Interviewer: The target is a DUF5655 domain-containing protein from an unclassified Acutalibacter, possibly just one domain of it: MDSSNAIDENILLFFNKRPGALPIYERLLKMLTEQAGPFEVQVKATQISFFRRRMFACVSFNRVRPGIKGDFLTVTFGLGQRLSSPRLTATEPYSGRWTHHAVITGPGGIDGELLDWLVQAVEFAEGKR

The starting antibody Fv, numbered sequentially along each chain, is: VH: QVQLKQSDAELVKPGASVKISCKASGYDFSRYIIHWVKQKPEQGLDWIGYIVLLFRLIKYNEKFKDKVTLTADKSSSTASMHLNSLTSEDSAVYFCKRRHRGTEYWGQGTTLTVSS VL: DILMTQSHKFMSTSVGDRVSITCKASQDIGNFLAWYQQKPGRSPKVLIYSANKRNTGVPDRFTGSGSGTDFTLTISNVQSEDLTDYFCQQDFDDPLTFGVGTKLELK

Predicted starting complex, target first:
Amino acid sequence: MDSSNAIDENILLFFNKRPGALPIYERLLKMLTEQAGPFEVQVKATQISFFRRRMFACVSFNRVRPGIKGDFLTVTFGLGQRLSSPRLTATEPYSGRWTHHAVITGPGGIDGELLDWLVQAVEFAEGKR
Amino acid sequence: QVQLKQSDAELVKPGASVKISCKASGYDFSRYIIHWVKQKPEQGLDWIGYIVLLFRLIKYNEKFKDKVTLTADKSSSTASMHLNSLTSEDSAVYFCKRRHRGTEYWGQGTTLTVSS
Amino acid sequence: DILMTQSHKFMSTSVGDRVSITCKASQDIGNFLAWYQQKPGRSPKVLIYSANKRNTGVPDRFTGSGSGTDFTLTISNVQSEDLTDYFCQQDFDDPLTFGVGTKLELK
């Protein structure tokens, strides 16, 4: 019988030096589960990867632009085309695959726009068989 | 078919504790969010908190954190809300609900009456 | 906490009319707003989510609009079964909060 009142130890260790980013992560999990359905997470040394059948996104403390101050979480996701937004830094590691990074500095940054992008990332990852 | 069935109405005395249960069927209970809501007549609705068993994530509305404990049991597909130190202010109808993309499934409600 | 204000606790209307129920958030909540209907003795039912998206099975006469702080539920061609309670709820930030409701009554 499982009664979940505690955060996974690996998650706590991942956020140990940046505890102010944990509320951002928790809102992301909640909102994305509600918008896209359940997914699995894998905690790695420098990122937490989000999976359905394939990885569709990850979060990290990667500083993808200069001047980031305070608590933050970088959300990374892939699409088949480039999105144009001041919130995103994008690269094309392979033709037709665009990696996007969004720096989120508070739970309010987990908004409808970001969630729509992540739903697209789930669909893209599932479609690429 | 997704269905949430709540435990029967309770009549209890002040100072007691109670458990209100919410049994899920028709889906993988452990992978979805369960919210709890309190409704008093003419006072509207208060969000109590939610539990996500898959992520071991529990969140409480601060006004309920010392009153309520949320638990979930995967083997019985049951989410439970434990209320302690009951007073007349806890008399209300309590709902569990599951939400996915805007589709919501609500339990039928459990009426709690706290009376001397 | 984000305060959700429904300015009219009661509204009178007639079958066949068009009525608009308003909800105002105390801060910008984007489109993280839902509209619920609740009949006496029943569980709430979501009509609109994400401010303007109709839930499956909800009649076309129910329309949600607005974003940011000002939101409206419009019922066109009011039916007798629509004469009940409606409330809004924000899902922008914890704690999730509800409006106190608007009761739609027969004039």
């Amino acid at each position: 019988m499982d009664s979940s009142n505690a955060i996974d130890e690996n998650i706590l260790l991942f956020f140990n030096k940046r505890p102010g980013a944990l509320p951002i992560y928790e809102r992301l999990l909640k909102m994305l589960t509600e918008q896209a359905g359940p997914f699995e997470v894998q905690v790695k040394a420098t990122q937490i990867s989000f999976f359905r059948r394939r990885m569709f996104a990850c979060v990290s403390f990667n500083r993808v632009r200069p001047g980031i101050k305070g608590d933050f979480l970088t959300v990374t996701f892939g699409l088949g085309q480039r999105l144009s937004s001041p919130r995103l830094t994008a690269t094309e590691p392979y033709s037709g695959r665009w990696t996007h990074h969004a720096v989120i500095t508070g739970p309010g940054g987990i908004d409808g726009e970001l969630l729509d992008w992540l739903v697209q990332a789930v669909e893209f990852a599932e479609g690429k068989r | 078919q997704v269905q949430l069935k709540q435990s029967d109405a309770e009549l209890v005395k002040p100072g007691a504790s109670v458990k209100i249960s919410c049994k899920a069927s028709g889906y993988d209970f452990s992978r979805y969010i369960i919210h709890w809501v309190k409704q008093k007549p003419e006072q509207g609705l208060d969000w109590i908190g939610y539990i996500v068993l898959l992520f071991r994530l529990i969140k409480y509305n601060e006004k309920f954190k010392d009153k309520v404990t949320l638990t979930a049991d995967k083997s019985s597909s049951t989410a439970s809300m434990h209320l302690n130190s009951l007073t007349s202010e806890d008399s209300a109808v309590y709902f569990c609900k599951r939400r996915h993309r805007g589709t919501e499934y609500w339990g039928q409600g459990t009426t709690l009456t706290v009376s001397s | 906490d984000i305060l959700m204000t429904q300015s009219h606790k009661f509204m009178s209307t007639s079958v066949g009319d068009r009525v608009s129920i308003t909800c105002k958030a105390s801060q910008d909540i984007g489109n993280f707003l839902a509209w619920y209907q609740q009949k006496p003795g029943r569980s709430p039912k979501v009509l609109i989510y994400s401010a303007n998206k109709r839930n499956t099975g909800v009649p076309d006469r129910f329309t949600g609009s607005g974003s940011g702080t000002d939101f409206t539920l419009t019922i066109s061609n009011v039916q007798s079964e629509d004469l009940t309670d409606y409330f809004c709820q924000q899902d922008f930030d914890d704690p999730l909060t509800f409006g106190v409701g608007t009761k739609l009554e027969l004039k």

Designer: All structures and binding effects here are model predictions, so experiments could show something different.

Interviewer: VH Tyr32, in CDR-H1, rests against target Pro38. What's the predicted binding outcome of Tyr32Ile?

Designer: A large reduction, with no reliable bound pose. A flat aromatic ring probably suits the proline better than a branched side chain does.

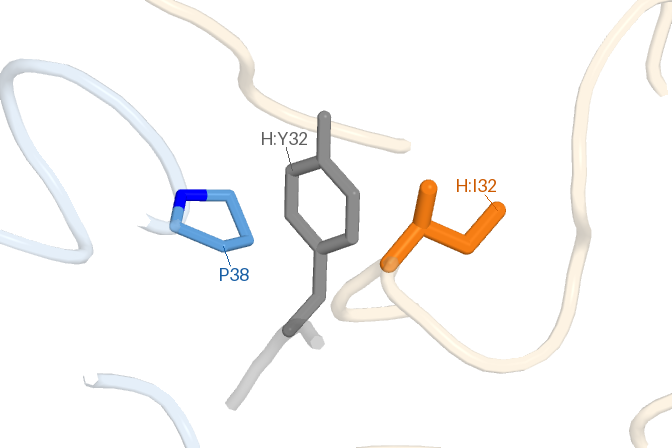
VH Tyr32Ile beside target Pro38, with the old side chain gray, the new one orange and target residues blue. Only one of the repeated predictions is pictured each time, with dashes for its possible hydrogen bonds; the text follows the consensus of the predictions, so the two can differ.

Interviewer: Next is VH Arg31Leu/Leu57His with VL Phe32Ser/Asp93Trp. On the target, Arg31 touches Pro38, Leu57 touches Glu26, Phe32 covers Met31, Asp111, Gly112 and Leu115, and Asp93 grazes Arg27. What is the net effect?

Designer: A large predicted loss, again without a dependable pose. Serine may give up too much nonpolar surface, but no one mutation can be blamed.

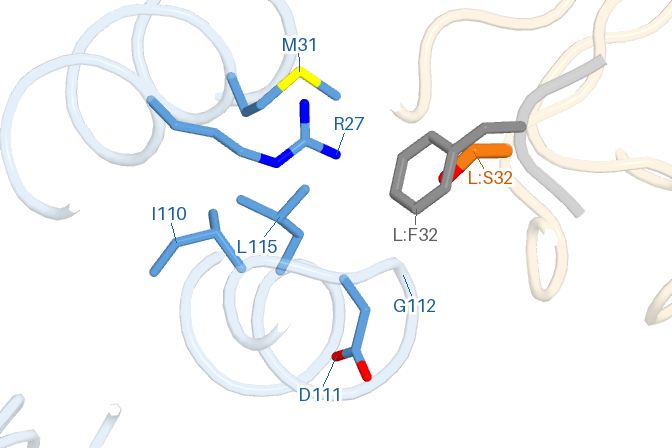
VL Phe32Ser with target Arg27, Met31, Asp111, Gly112 and Leu115.

Interviewer: VL Leu96, in CDR-L3, just brushes target Lys30. Does Leu96Phe weaken or strengthen the association?

Designer: Neither, in the prediction. The ring lies against target Glu34, and the antibody binds in a different pose. We keep leucine.

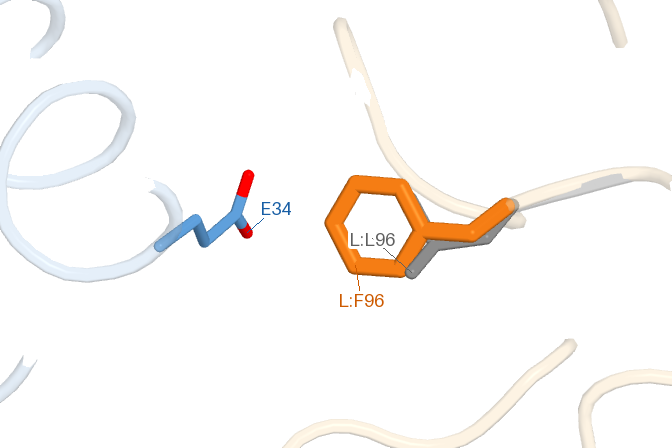
VL Leu96Phe near target Glu34, with the old binder laid onto the new pose.

Interviewer: Does Leu96Tyr, replacing that same light contact, reduce affinity?

Designer: Yes, predicted affinity drops sharply, and no pose is convincing. Since phenylalanine is tolerated, the added hydroxyl may lack room or a hydrogen-bonding partner.

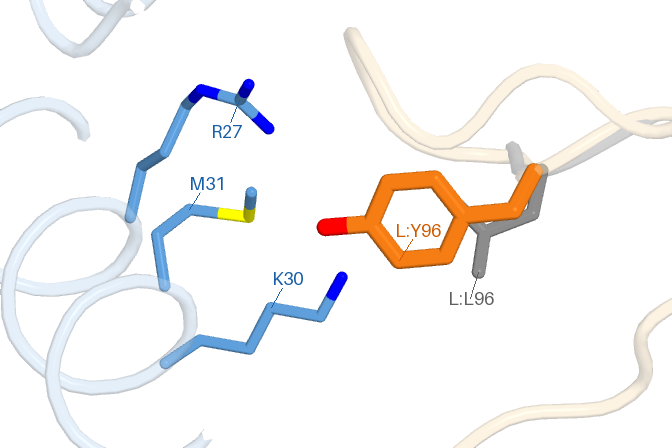
VL Leu96Tyr laid onto the earlier pose, with target Arg27, Lys30 and Met31.

Interviewer: VH Leu54, in CDR-H2, skims target Pro38 and Phe39, while VH Arg99, in CDR-H3, skims Glu34. Does Leu54Gln/Arg99Ala bind more tightly than the start?

Designer: Yes, it is predicted to, and it becomes the working design. Gln54 hydrogen-bonds to the Phe39 backbone and Ala99 sits against Glu34, though VH Arg101 loses its bond to the backbone of target Gln35. An amide can satisfy an exposed backbone as leucine cannot, but either mutation could be responsible.

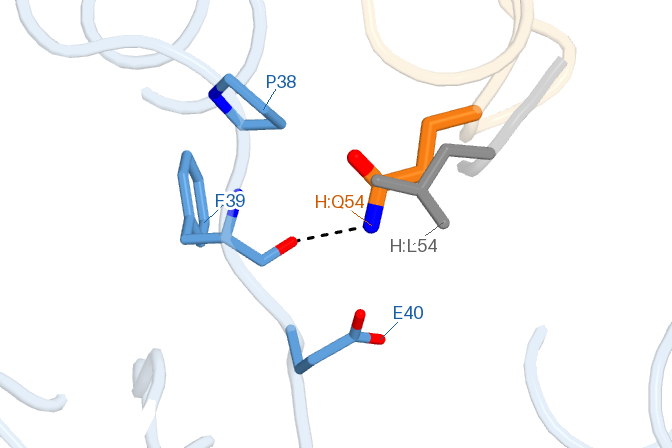
VH Leu54Gln with target Pro38, Phe39 and Glu40.

Interviewer: VH Tyr50, in CDR-H2, leans on target Lys30. How does predicted affinity change with Tyr50Pro?

Designer: It falls steeply. Proline hardly reaches Lys30, whose salt bridge moves from VL Asp91 to VL Asp94. The tyrosine ring probably supports the lysine's long hydrocarbon stem.

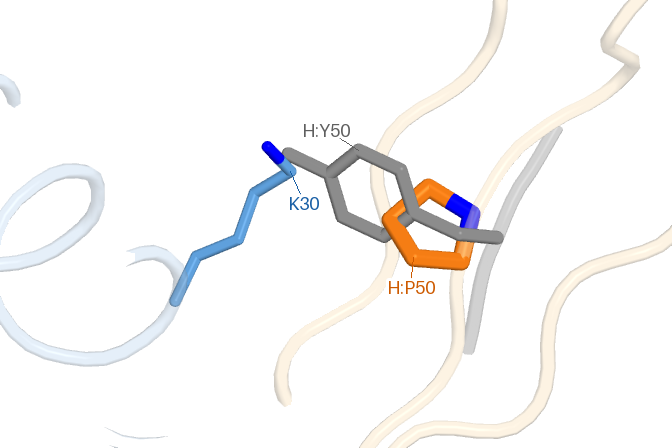
VH Tyr50Pro beside target Lys30.

Interviewer: VH Ile33, in CDR-H1, meets target Lys30, Thr33 and Glu34. What's the outcome of Ile33Val?

Designer: A predicted improvement, which we carry forward. Valine holds Thr33 and Glu34 but lets go of Lys30, and VH Arg101 regains its bond to the Gln35 backbone. One carbon fewer may let the helix settle more comfortably.

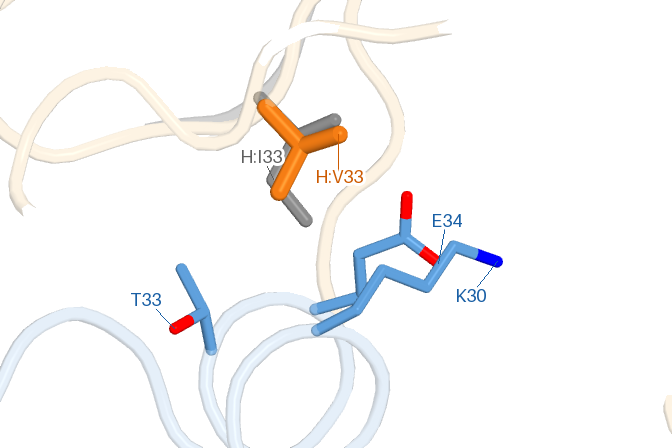
VH Ile33Val with target Lys30, Thr33 and Glu34.

Interviewer: Back to VH Tyr50 and its contact with target Lys30. What is the net effect of Tyr50Ala?

Designer: A large loss in predicted binding. Alanine makes no lasting contact, and a new salt bridge from VH Arg56 to target Asp8 doesn't compensate. With both replacements faring badly, the missing ring is a likelier cause than proline's backbone constraint alone.

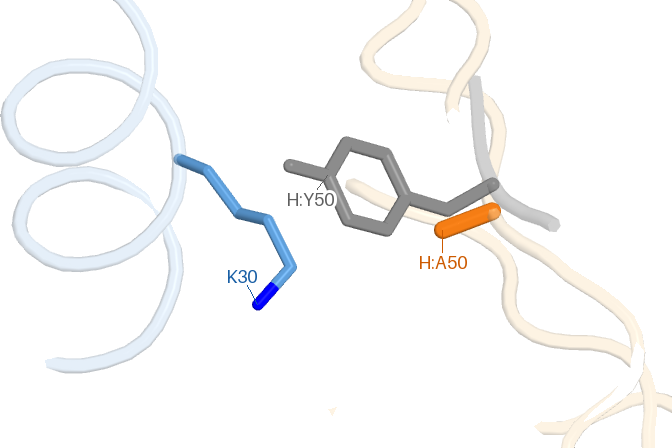
VH Tyr50Ala beside target Lys30.

Interviewer: VH Phe29, in CDR-H1, has no consistent contact with the target. Does Phe29Ile weaken or strengthen the association?

Designer: The model says it strengthens it, so it joins the working design. Isoleucine makes no steady contact either. Elsewhere, VH Val33 reaches target Lys30 and VH Gln54 bonds to Glu40, while several contacts disappear, including the Arg101 bond to Gln35. The loop may be repacking, but the contacts don't clearly explain the gain.

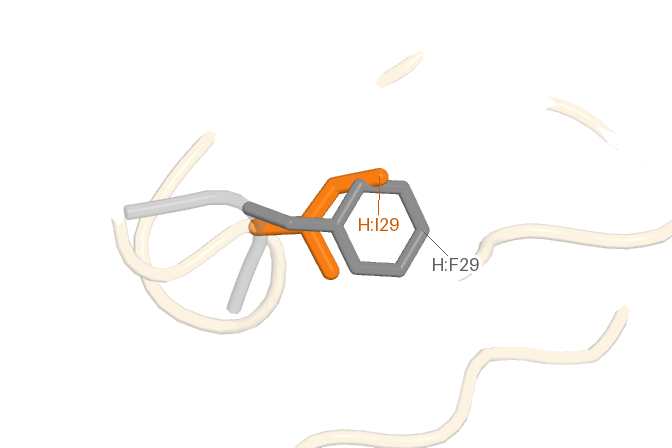
VH Phe29Ile, with no target residue close enough to draw.

Interviewer: VL Gly30, in CDR-L1, also lacks a steady contact. Does Gly30Asn reduce affinity?

Designer: No, predicted affinity stays about the same. Asparagine only grazes target Asp111, probably too lightly to matter. Glycine stays.

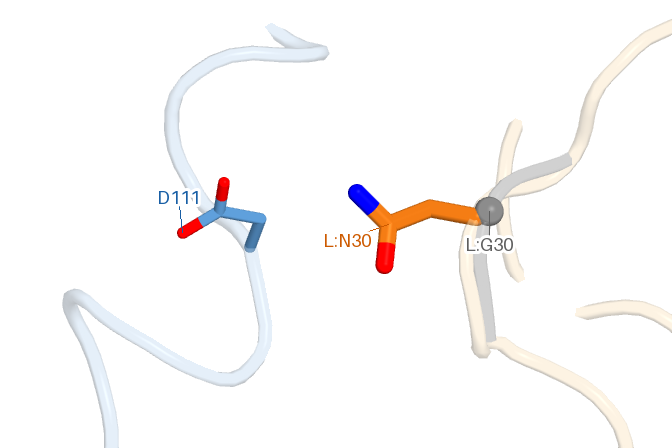
VL Gly30Asn near target Asp111.

Interviewer: VH Ala99 now touches target Glu34 only faintly. Does Ala99Asn bind more tightly than the working design?

Designer: No, about as tightly in the model. Asparagine presses against Glu34 without forming a hydrogen bond, so we keep alanine.

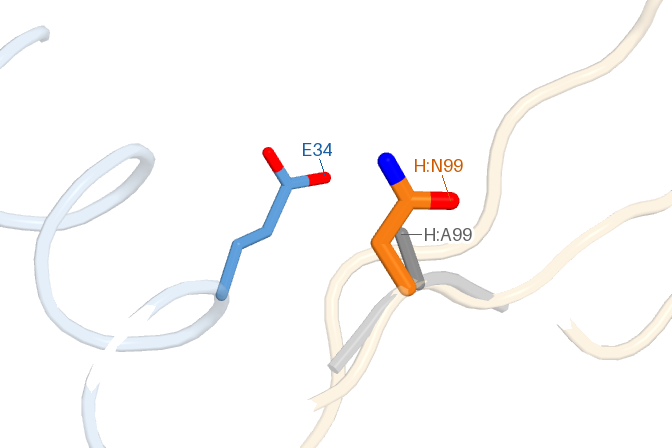
VH Ala99Asn beside target Glu34.

Interviewer: And how does predicted affinity respond to Ala99His, at that same spot?

Designer: It holds steady. Histidine also rests on Glu34, suggesting that this position has room but gains little from filling it. Alanine remains.

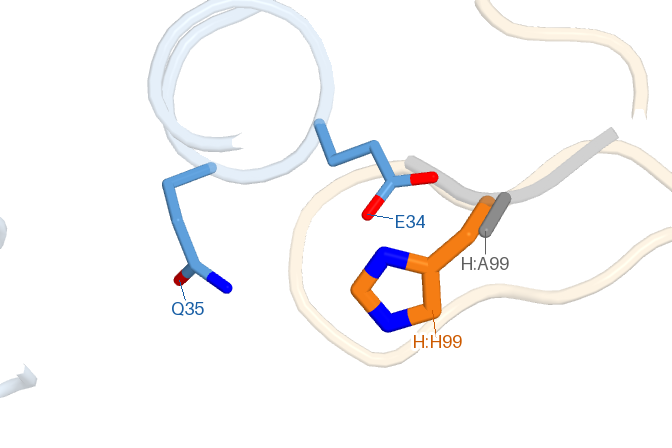
VH Ala99His with target Glu34 and Gln35.

Interviewer: Now VH His100Gln with VL Gly30Asn/Phe32Ile/Asp93Ser. His100, in CDR-H3, brushes target Glu34, Ala36 and Gly37, and Phe32 rests on Met31 and Asp111. Gly30 and Asp93 have no steady partners. What's the outcome?

Designer: A predicted improvement, and all four are adopted. Ile32 retains both contacts, Asn30 packs against Asp111, Gln100 grazes Glu34, and Ser93 grazes Arg27. VL Asp91 gains a salt bridge to Arg27, perhaps because the neighboring negative charge is gone. Gly30Asn made little difference alone, and the other three aren't separated, so the credit belongs to the group.

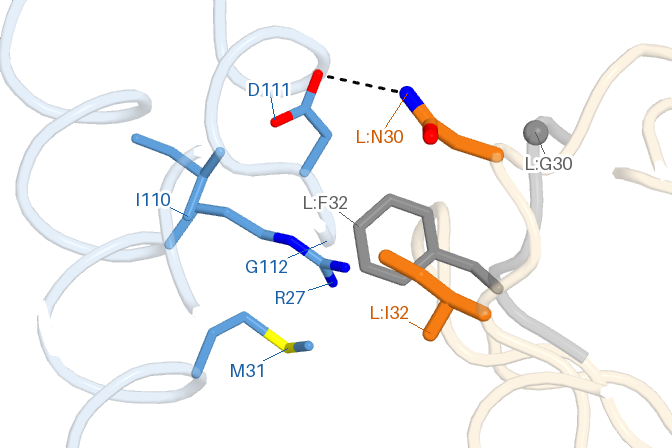
VL Gly30Asn/Phe32Ile with target Arg27, Met31, Ile110, Asp111 and Gly112.

Interviewer: VL Asp91, in CDR-L3, forms salt bridges with target Arg27 and Lys30 and bonds to Arg27 through its backbone, but sits near the like-charged Glu34. What is the net effect of Asp91Phe?

Designer: A large predicted loss. Phenylalanine only skims Met31, Glu34 and Gln35, the pose shifts, and VH Arg31 and Tyr32 leave target Pro38. Pairing with two positive residues apparently outweighs any repulsion from Glu34.

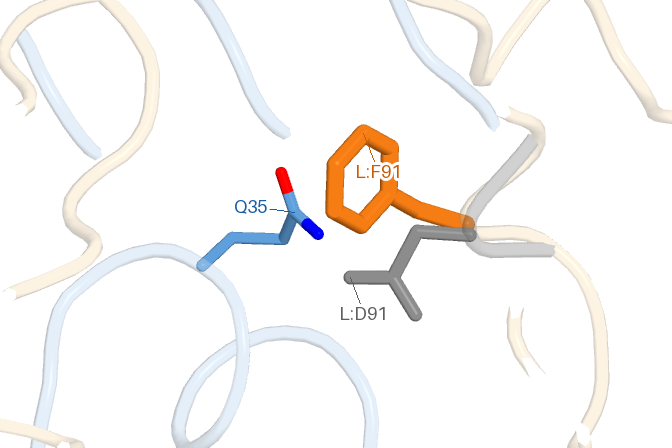
VL Asp91Phe near target Gln35, with the old binder laid onto the new pose.

Interviewer: VL Asn30 lies against target Asp111. Does Asn30Asp weaken or strengthen the association?

Designer: Neither, as modelled. Aspartate hydrogen-bonds to the backbone of target Gly112 but puts a negative charge near Asp111, and the two may cancel. We keep asparagine.

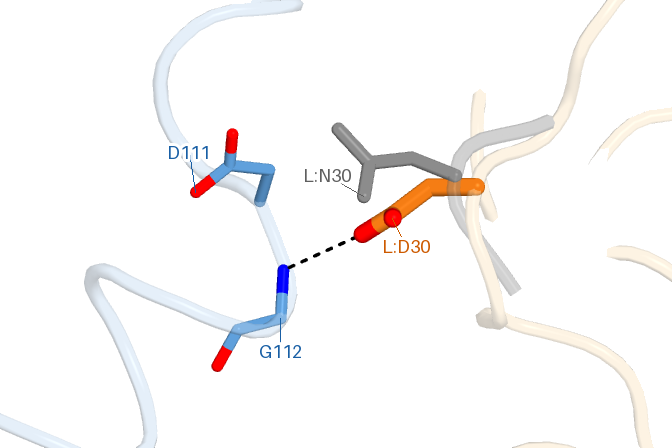
VL Asn30Asp with target Asp111 and Gly112.

Interviewer: VH Val33 contacts target Lys30, Thr33 and Glu34. Does Val33Thr reduce affinity?

Designer: No, the prediction is essentially unchanged. Threonine, similar in shape, hydrogen-bonds to Glu34 but gives up Lys30 and Thr33, and VH Gln54 loses its bond to Glu40. It looks like an even trade, so valine stays.

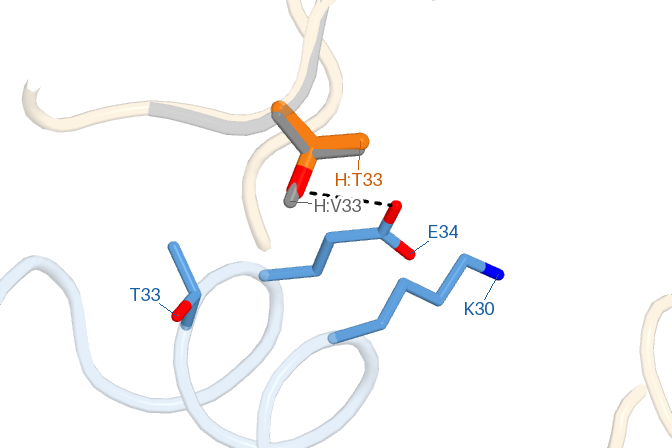
VH Val33Thr with target Lys30, Thr33 and Glu34.

Interviewer: Which design is best overall?

Designer: The one with VH Phe29Ile/Ile33Val/Leu54Gln/Arg99Ala/His100Gln and VL Gly30Asn/Phe32Ile/Asp93Ser. It is predicted to bind far better than the start, with a confidently modelled interface: VH: QVQLKQSDAELVKPGASVKISCKASGYDISRYVIHWVKQKPEQGLDWIGYIVLQFRLIKYNEKFKDKVTLTADKSSSTASMHLNSLTSEDSAVYFCKRAQRGTEYWGQGTTLTVSS VL: DILMTQSHKFMSTSVGDRVSITCKASQDINNILAWYQQKPGRSPKVLIYSANKRNTGVPDRFTGSGSGTDFTLTISNVQSEDLTDYFCQQDFSDPLTFGVGTKLELK

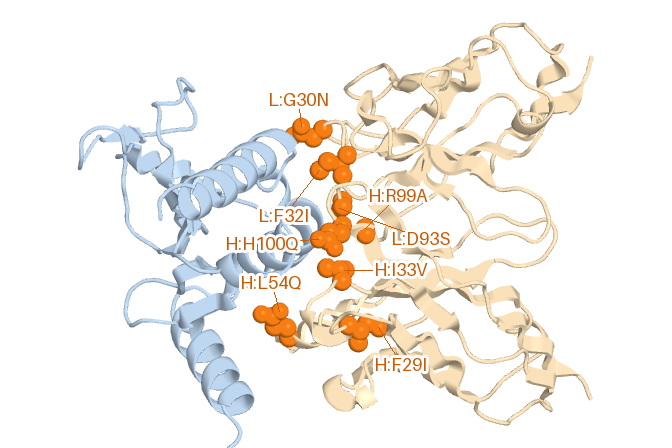
The final complex, with the target pale blue, the binder pale orange and side chains that differ from the start as orange spheres.

Interviewer: So what does this target want from a binder?

Designer: The predictions favor a grip on the target helix from Glu26 to Gln35 and the loop after it. That means an acidic VL Asp91 between Arg27 and Lys30, an aromatic VH Tyr50 against Lys30, and another ring, VH Tyr32, on Pro38. VH position 33 does best with compact valine or threonine.

The best design also has VH Gln54 bonding to Phe39 and Glu40, and nonpolar VL Ile32 on Met31, though both arrive with other mutations. VH Ile29 appears to help indirectly. Other contacts are modelled but never varied: VH His35 and Arg101 bond to target Glu34, VH Phe55 covers Leu29, Phe39 and Val41, and VH Lys59 pairs with Glu26.

VH 99 and VL 30 tolerate the alternatives tried. The predictions argue against removing either tyrosine ring, replacing the Asp91 charge with a bulky hydrophobe, or putting tyrosine at VL 96.